User: The target is a PAS domain-containing protein from Thalassobaculum sp.

Target sequence: MGLEISHPLLRELHAYWDGKRAGREMPARSDLDPVEIPALLKHLILLDVSHEPLRFRVRLYGTAVAELRGRDLTGRYLYEDGVTQIGQQTRPWNVATVEERRPHFRIGDYTDISDGRTGTYNRLGLPLSSGGEAVDMLMIGLIREWGDA

Starting minibinder: MIEIEVVLKFLSKYLSKEAIEDLKKEIEENGIDPDNKKLSKEELEILVKILEKLSEKHPKLTVFLDEYSDNKYSITLEVER

Here is the predicted structure of the unmutated complex.
């Protein structure tokens, strides 16, 4: 079964990641060159992954992601000191990507309850490993689009 | 201006009528009037806690509470297809 990615920009991101792994399970961060994907950069989250214990540190928020979240969490550890952000239910998604060592894609509906608008979110998680053993970074593409705006 | 009706209407597309009634009852049991169109900060925090508990039983549901600046909040509900 192939991974079905509905959003064309995230399909492009997945194809880029897949090409760079060149048959390995996953590419290293050093295999990726931001100049090659300028249209995608603003939609990215990069997480440093450390182990024992498993922790996720924000390396980079793209500008479009920072606008969606209202804050740039660069340098912060998710699920630990995020006093103004609740998204603990995303931890299993990141854990699955790390443990399964393969892309994960999620699509769904969302609403901001303050104004009642609805839309579609698309989220692609991609593992990276510099040493070929442990996942040491996640590259995440996140796009939310309003249905009626 | 945050309305509980927006929450219930959105979730009714994914949850049973019984689950929606149970959610409404839990909101009321926690002292929040479900017809109230203006929630305090404390009531918003309670609502998020209720929704987080609901998400434990419905793994496709995710709740985000974001604070953009002092006293400006956004609550986003996501439901995976």
């Amino acid at each position: 079964m192939g991974l079905e990615i509905s959003h064309p920009l995230l399909r492009e991101l997945h194809a880029y990641w897949d090409g760079k792994r060149a048959g390995r399970e996953m590419p290293a961060r050093s295999d990726l060159d931001p100049v090659e994907i300028p249209a995608l950069l603003k939609h990215l989250i990069l997480l440093d992954v450390s182990h024992e214990p498993l922790r996720f540190r924000v390396r980079l928020y793209g500008t479009a992601v920072a606008e969606l979240r209202g804050r740039d969490l660069t340098g912060r550890y998710l699920y630990e000191d995020g006093v103004t952000q609740i998204g603990q239910q995303t931890r299993p998604w990141n854990v699955a990507t790390v443990e399964e060592r393969r892309p994960h894609f999620r699509i769904g509906d969302y609403t901001d309850i303050s104004d009642g608008r609805t839309g579609t979110y698309n989220r692609l998680g991609l593992p990276l490993s510099s040493g070929g053993e442990a996942v040491d970074m996640l590259m995440i593409g996140l796009i939310r689009e309003w249905g009626d705006a | 201006m945050i309305e509980i009706e927006v929450v219930l209407k959105f979730l009714s597309k994914y949850l049973s009528k019984e689950a929606i009634e149970d959610l409404k009852k839990e909101i009321e049991e926690n002292g929040i009037d479900p017809d109230n169109k203006k929630l305090s900060k404390e009531e918003l925090e309670i609502l998020v806690k209720i929704l987080e508990k609901l998400s434990e039983k419905h793994p496709k549901l995710t709740v985000f509470l974001d604070e953009y600046s002092d006293n400006k909040y956004s609550i986003t509900l996501e439901v995976e297809r």

Reply: Every structure and outcome here is a computed prediction, not a laboratory measurement.

User: The first step changes binder glutamate 80 to glutamine. Glu80 forms a salt bridge with target Arg106. Should I prioritize this substitution?

Reply: No, predicted binding falls, so the starting design remains the parent sequence. Gln80 still hydrogen-bonds to Arg106, but a neutral amide probably cannot replace the attraction between opposite charges.

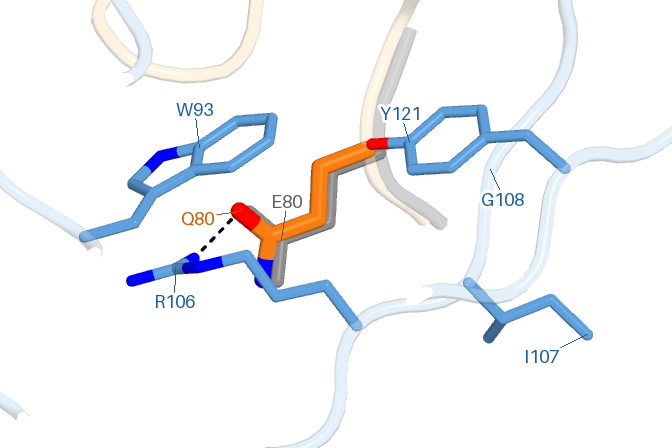
Glutamate 80 to glutamine near target Arg106, with the old side chain gray, the new one orange and target residues blue. These views use one predicted model apiece and draw its polar contacts as dashes; only those that persist from model to model count as bonds in the text.

User: In the binder's first helix, Val6 touches target Ile113 and Gly116. How does valine 6 to asparagine alter recognition?

Reply: Predicted recognition improves, and Asn6 enters the parent sequence. It keeps both contacts and adds a hydrogen bond to the Ile113 backbone, which plausibly explains the gain. Binder Glu78 also picks up a salt bridge with target Arg123.

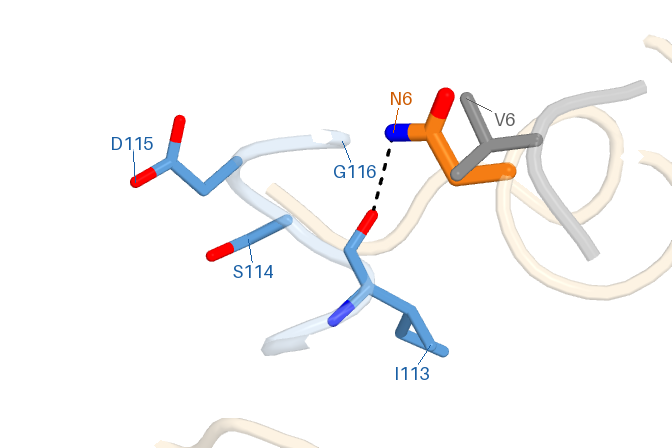
Valine 6 to asparagine beside target Ile113 and Gly116.

User: Phe64, in the first strand, rests against target Arg69, Ile86, Gly87 and Thr90. Briefly, what does phenylalanine 64 to tyrosine do?

Reply: It leaves predicted binding about as is, and Phe64 stays. Tyrosine keeps these contacts except Ile86, and its hydroxyl finds no hydrogen-bond partner on the target, so it seems to add little.

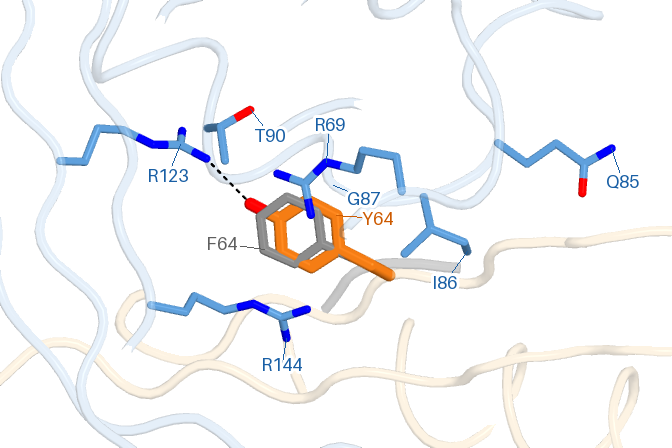
Phenylalanine 64 to tyrosine among target Arg69, Ile86, Gly87 and Thr90.

User: Leu77, in the second strand, pairs its backbone with target Thr111 and touches Ile113. How does leucine 77 to methionine compare with the parent sequence?

Reply: It probably underperforms and is dropped. Met77 keeps the backbone pairing but leans on Thr111 instead of Ile113. Leucine's branched shape may fit here better.

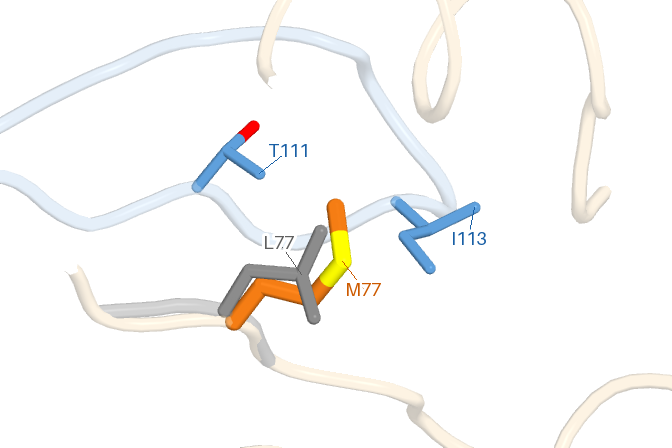
Leucine 77 to methionine beside target Thr111 and Ile113.

User: Should I prioritize tyrosine 14 to valine, glutamate 80 to aspartate and arginine 81 to glutamine together? Tyr14 hydrogen-bonds to target Asp109, and Glu80 pairs with Arg106. The terminal Arg81 contacts target Ile107, Gly108 and Thr120 and forms a salt bridge with Asp109.

Reply: No, predicted binding falls. Val14 loses steady contact, and Gln81 keeps only a backbone bond to Ile107. Asp80 retains the salt bridge and hydrogen-bonds to target Tyr121. Losing two partners of Asp109 may matter, even though binder Lys13 now pairs with it, but no substitution is isolated.

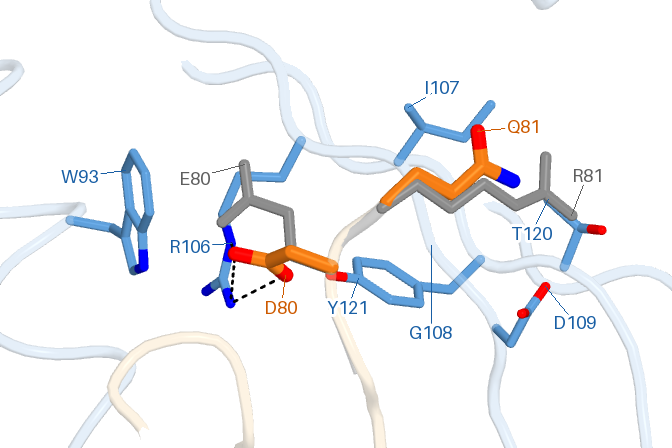
Arginine 81 to glutamine and glutamate 80 to aspartate near target Arg106, Ile107 and Asp109.

User: Glu78, in the second strand, touches target Tyr110 and Tyr121 and forms salt bridges with Arg123 and Arg144. How does glutamate 78 to lysine affect recognition?

Reply: Predicted recognition worsens sharply, so Glu78 stays. The binder cannot be placed reliably, probably because a positive charge now faces two arginines.

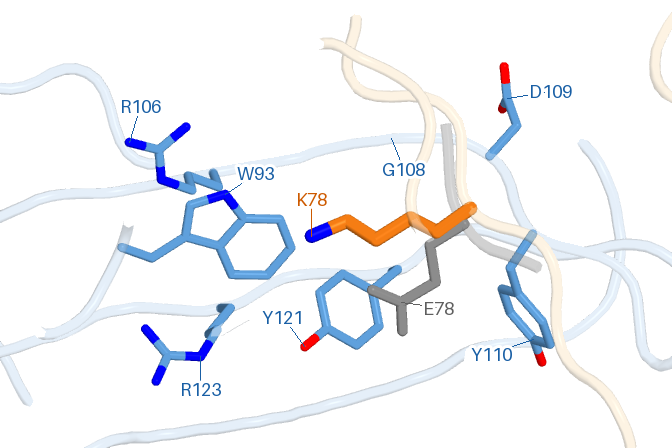
Glutamate 78 to lysine near target Tyr110, Tyr121 and Arg123.

User: And what does glutamate 78 to arginine do at that same salt-bridging position?

Reply: It severely erodes predicted binding and is discarded. The binding arrangement is again uncertain. Two different positive side chains giving the same result suggest that charge is the problem.

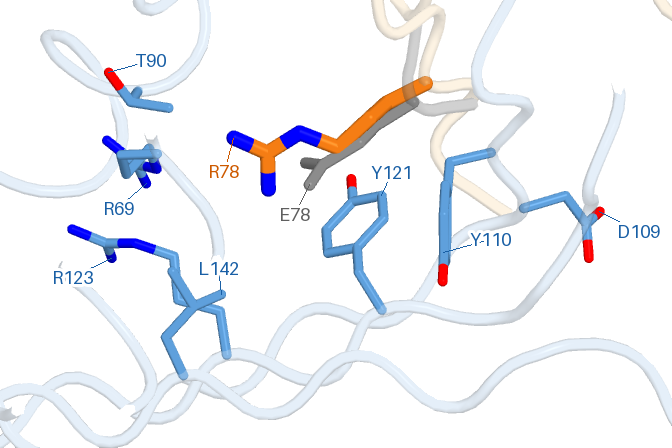
Glutamate 78 to arginine near target Tyr110, Tyr121 and Arg123.

User: Neighboring Val79 makes only a backbone hydrogen bond, with target Asp109. How do you rate valine 79 to arginine?

Reply: It probably falls far below the parent sequence. The backbone bond survives and no salt bridge forms, while binder Thr76 loses touch with target Arg144. These contacts hardly explain so large a drop.

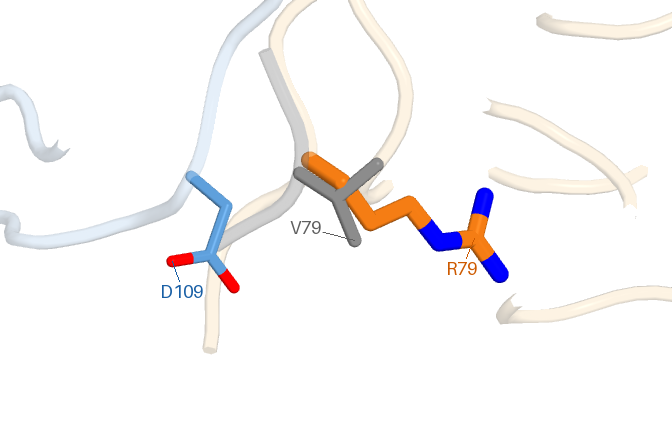
Valine 79 to arginine beside target Asp109.

User: Should I prioritize lysine 13 to leucine, phenylalanine 64 to isoleucine and valine 79 to isoleucine together? Lys13 grazes target Thr118, Phe64 covers Arg69, Ile86, Gly87 and Thr90, and Val79 pairs with Asp109.

Reply: No, predicted binding falls steeply. Leu13 has no lasting contact, Ile64 reaches only Ile86 and Thr90, and Ile79 keeps its backbone bond. Losing the aromatic ring may contribute, but the three effects cannot be separated.

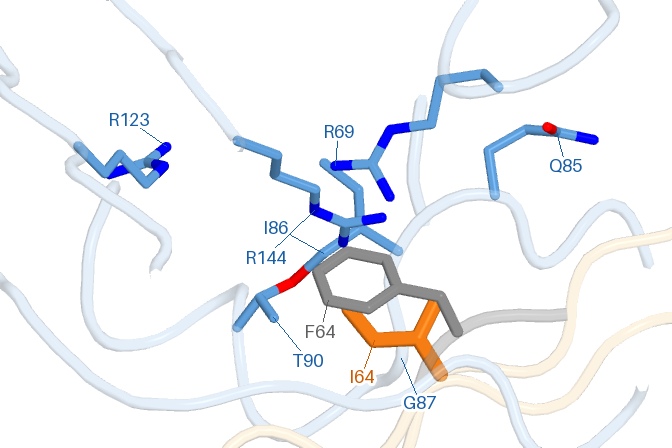
Phenylalanine 64 to isoleucine among target Arg69, Ile86, Gly87 and Thr90.

User: How do glutamate 52 to methionine, aspartate 66 to tyrosine and threonine 76 to isoleucine together alter recognition? Glu52, in the third helix, has no steady contact. In the strands, Asp66 touches target Arg69, and Thr76 touches Tyr110 and Arg144.

Reply: Predicted recognition improves, and all three join the parent sequence. Met52 reaches target Ile86. Tyr66 lies against Leu68 and Arg69 and hydrogen-bonds to Arg144, while Ile76 adds Asp112 to its contacts. Larger, less polar side chains may cover the target better, though none can be credited alone.

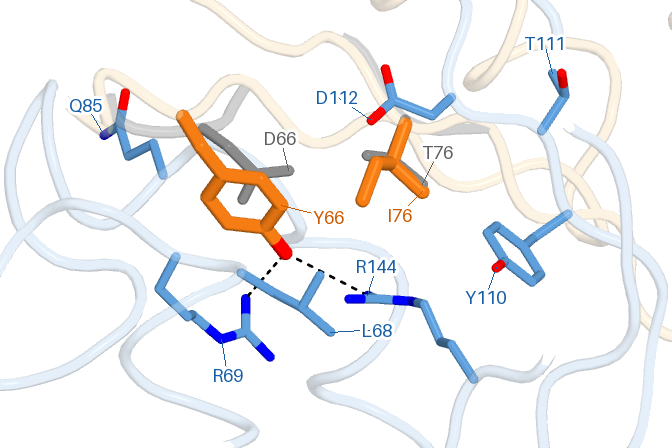
Threonine 76 to isoleucine and aspartate 66 to tyrosine near target Arg69, Tyr110 and Arg144.

User: Thr62, in the first strand, touches target Gly87 and Gln89. What does threonine 62 to asparagine do?

Reply: Predicted binding is about unchanged, so Thr62 stays. Asn62 adds hydrogen bonds to the backbone of target Gln88 and Gln89. Lost contacts, including binder Met1 with target Ser114, may offset them.

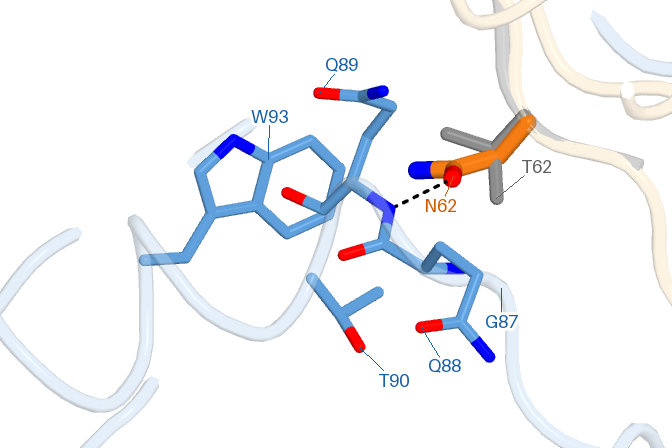
Threonine 62 to asparagine beside target Gly87, Gln88 and Gln89.

User: Leu77 now nestles against both target Thr111 and Ile113. How does leucine 77 to alanine compare?

Reply: It probably underperforms the parent sequence. Ala77 keeps the backbone bond with Thr111 but loses both side-chain contacts, apparently because a methyl group is too short to fill the space.

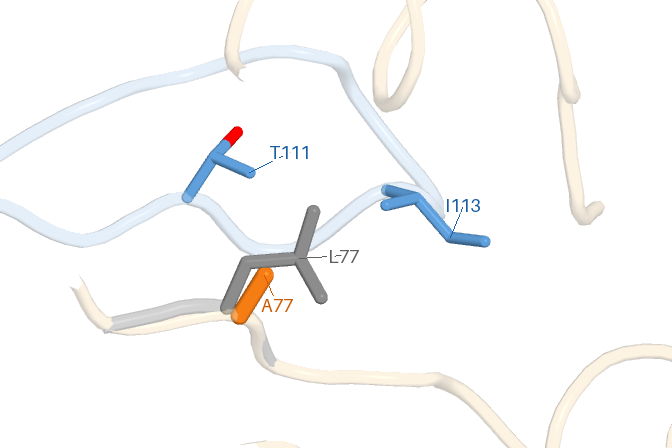
Leucine 77 to alanine beside target Thr111 and Ile113.

User: Should I prioritize leucine 77 to histidine, against those same two target residues?

Reply: No, predicted binding falls sharply, and Leu77 stays. No trustworthy arrangement of the complex emerges. A rigid, polar ring probably suits this spot poorly, and with methionine and alanine also behind, both shape and hydrophobicity seem to count.

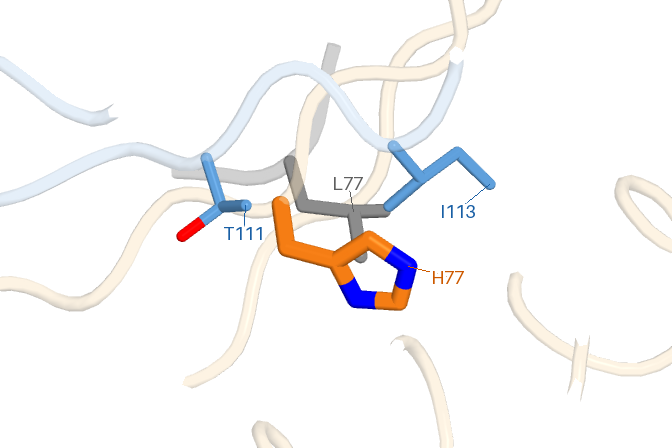
Leucine 77 to histidine beside target Thr111 and Ile113.

User: Tyr73, in the second strand, only brushes target Ser114. How does tyrosine 73 to phenylalanine alter recognition?

Reply: Predicted recognition is about the same, and Tyr73 stays. Phe73 makes no steady contact, and other contacts shift both ways. The hydroxyl seems to matter little at this fringe position.

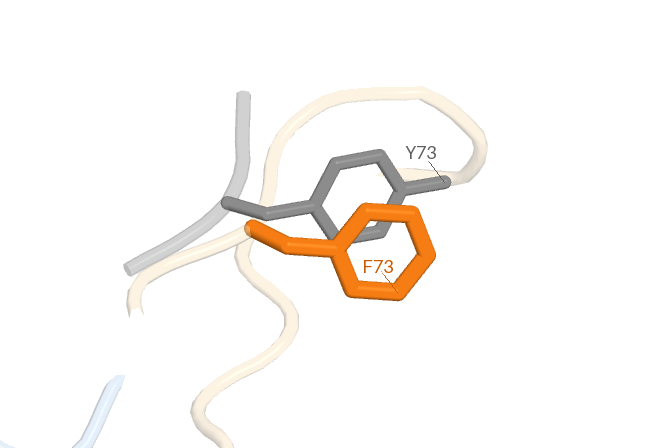
Tyrosine 73 to phenylalanine, with no target residue close enough to be drawn.

User: What does arginine 81 to threonine do? Arg81 engages target Ile107, Gly108, Asp109 and Thr120.

Reply: It leaves predicted binding about level and is not adopted. Thr81 keeps the Ile107 backbone bond and the Gly108 contact, but loses the Asp109 salt bridge and Thr120 hydrogen bond. Those appear dispensable, hinting that the earlier three-way loss involving this position owes more to its other substitutions.

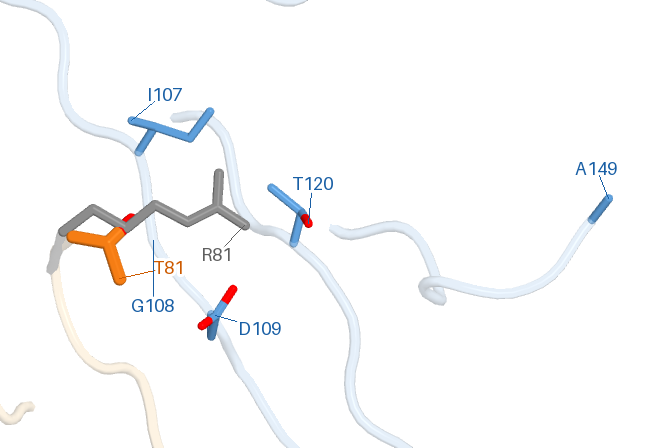
Arginine 81 to threonine near target Ile107, Gly108, Asp109 and Thr120.

User: Phe10, in the first helix, lies across target Asp109, Tyr110 and Thr111. How do you rate phenylalanine 10 to valine?

Reply: It probably does far worse than the parent sequence. Val10 reaches only Thr111, and binder Tyr14 loses its hold on Asp109. The broad ring may be what seats this helix on the target's strand.

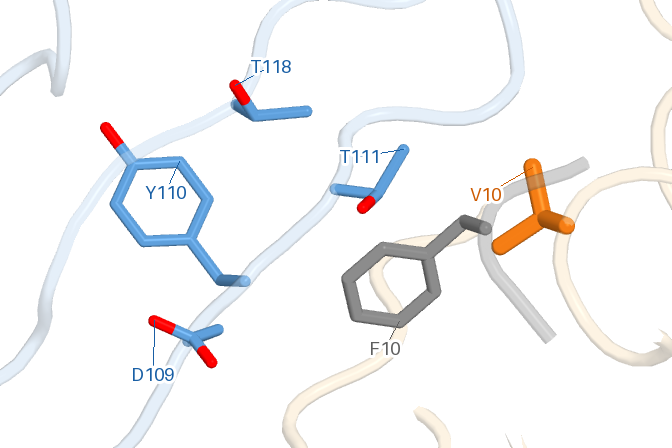
Phenylalanine 10 to valine beside target Asp109, Tyr110 and Thr111.

User: Met52 touches target Ile86. Should I prioritize methionine 52 to glutamate?

Reply: Yes, predicted binding rises, and Glu52 returns to the parent sequence. It only skims target Gln88, while binder Asn6 regains its bond to Ile113 and Lys13 hydrogen-bonds to Thr118. The local contacts do not explain the gain, but it suggests the earlier improvement comes from Tyr66, Ile76 or both.

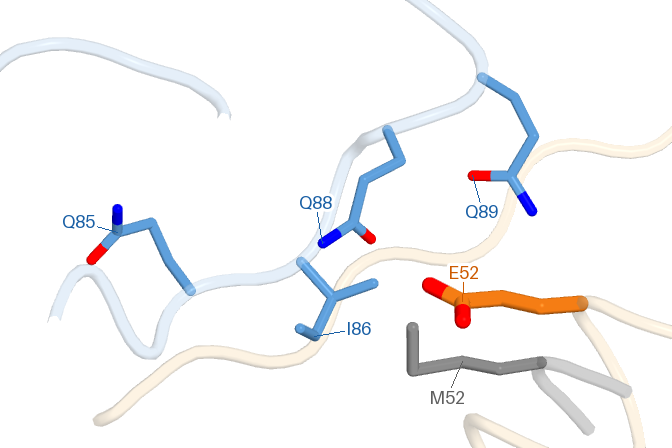
Methionine 52 to glutamate near target Ile86 and Gln88.

User: With Phe10 spanning target Asp109 to Thr111, how does phenylalanine 10 to leucine alter recognition?

Reply: Predicted recognition worsens greatly, so Phe10 stays. Leu10 touches target Thr111 and Ile113 instead, and binder Asn6 loses its contacts with Ile113 and Gly116. As with valine, hydrophobicity without the ring seems insufficient.

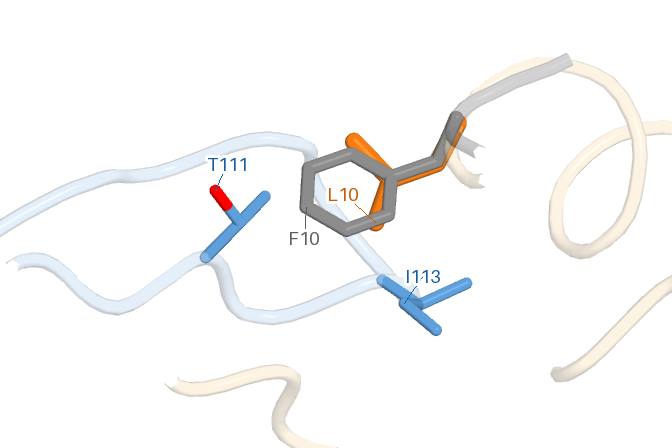
Phenylalanine 10 to leucine near target Thr111 and Ile113, with the old binder laid onto the new pose.

User: Which design is best overall?

Reply: The one carrying valine 6 to asparagine, aspartate 66 to tyrosine and threonine 76 to isoleucine. It is predicted to bind far better than the start, with a confidently modelled interface.

Final sequence: MIEIENVLKFLSKYLSKEAIEDLKKEIEENGIDPDNKKLSKEELEILVKILEKLSEKHPKLTVFLYEYSDNKYSIILEVER

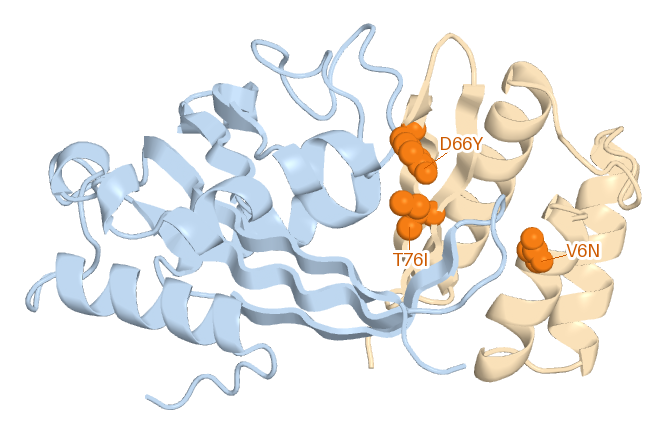
The whole final complex, with the target pale blue, the binder pale orange and side chains that differ from the start as orange spheres.

User: What does this target want from a binder?

Reply: The predictions favor a strand that pairs backbone to backbone with target Ile107 through Ile113, using binder positions 75, 77, 79 and 81. Along it, they favor leucine at 77 against Thr111 and Ile113, valine at 79, and acidic side chains at 78 and 80, facing target Arg123, Arg144 and Arg106.

In the first helix, they favor phenylalanine at 10 and asparagine at 6, which can bond to the Ile113 backbone. Tyr66 and Ile76 are favored as a pair, and either phenylalanine or tyrosine serves at 64. Positions 62, 73 and 81 tolerate the single substitutions tried.

The predictions argue most strongly against positive charge at 78, arginine at 79, histidine at 77 and smaller aliphatic residues at 10. They also disfavor methionine or alanine at 77, glutamine at 80 and methionine at 52, where an extra contact comes with weaker predicted binding.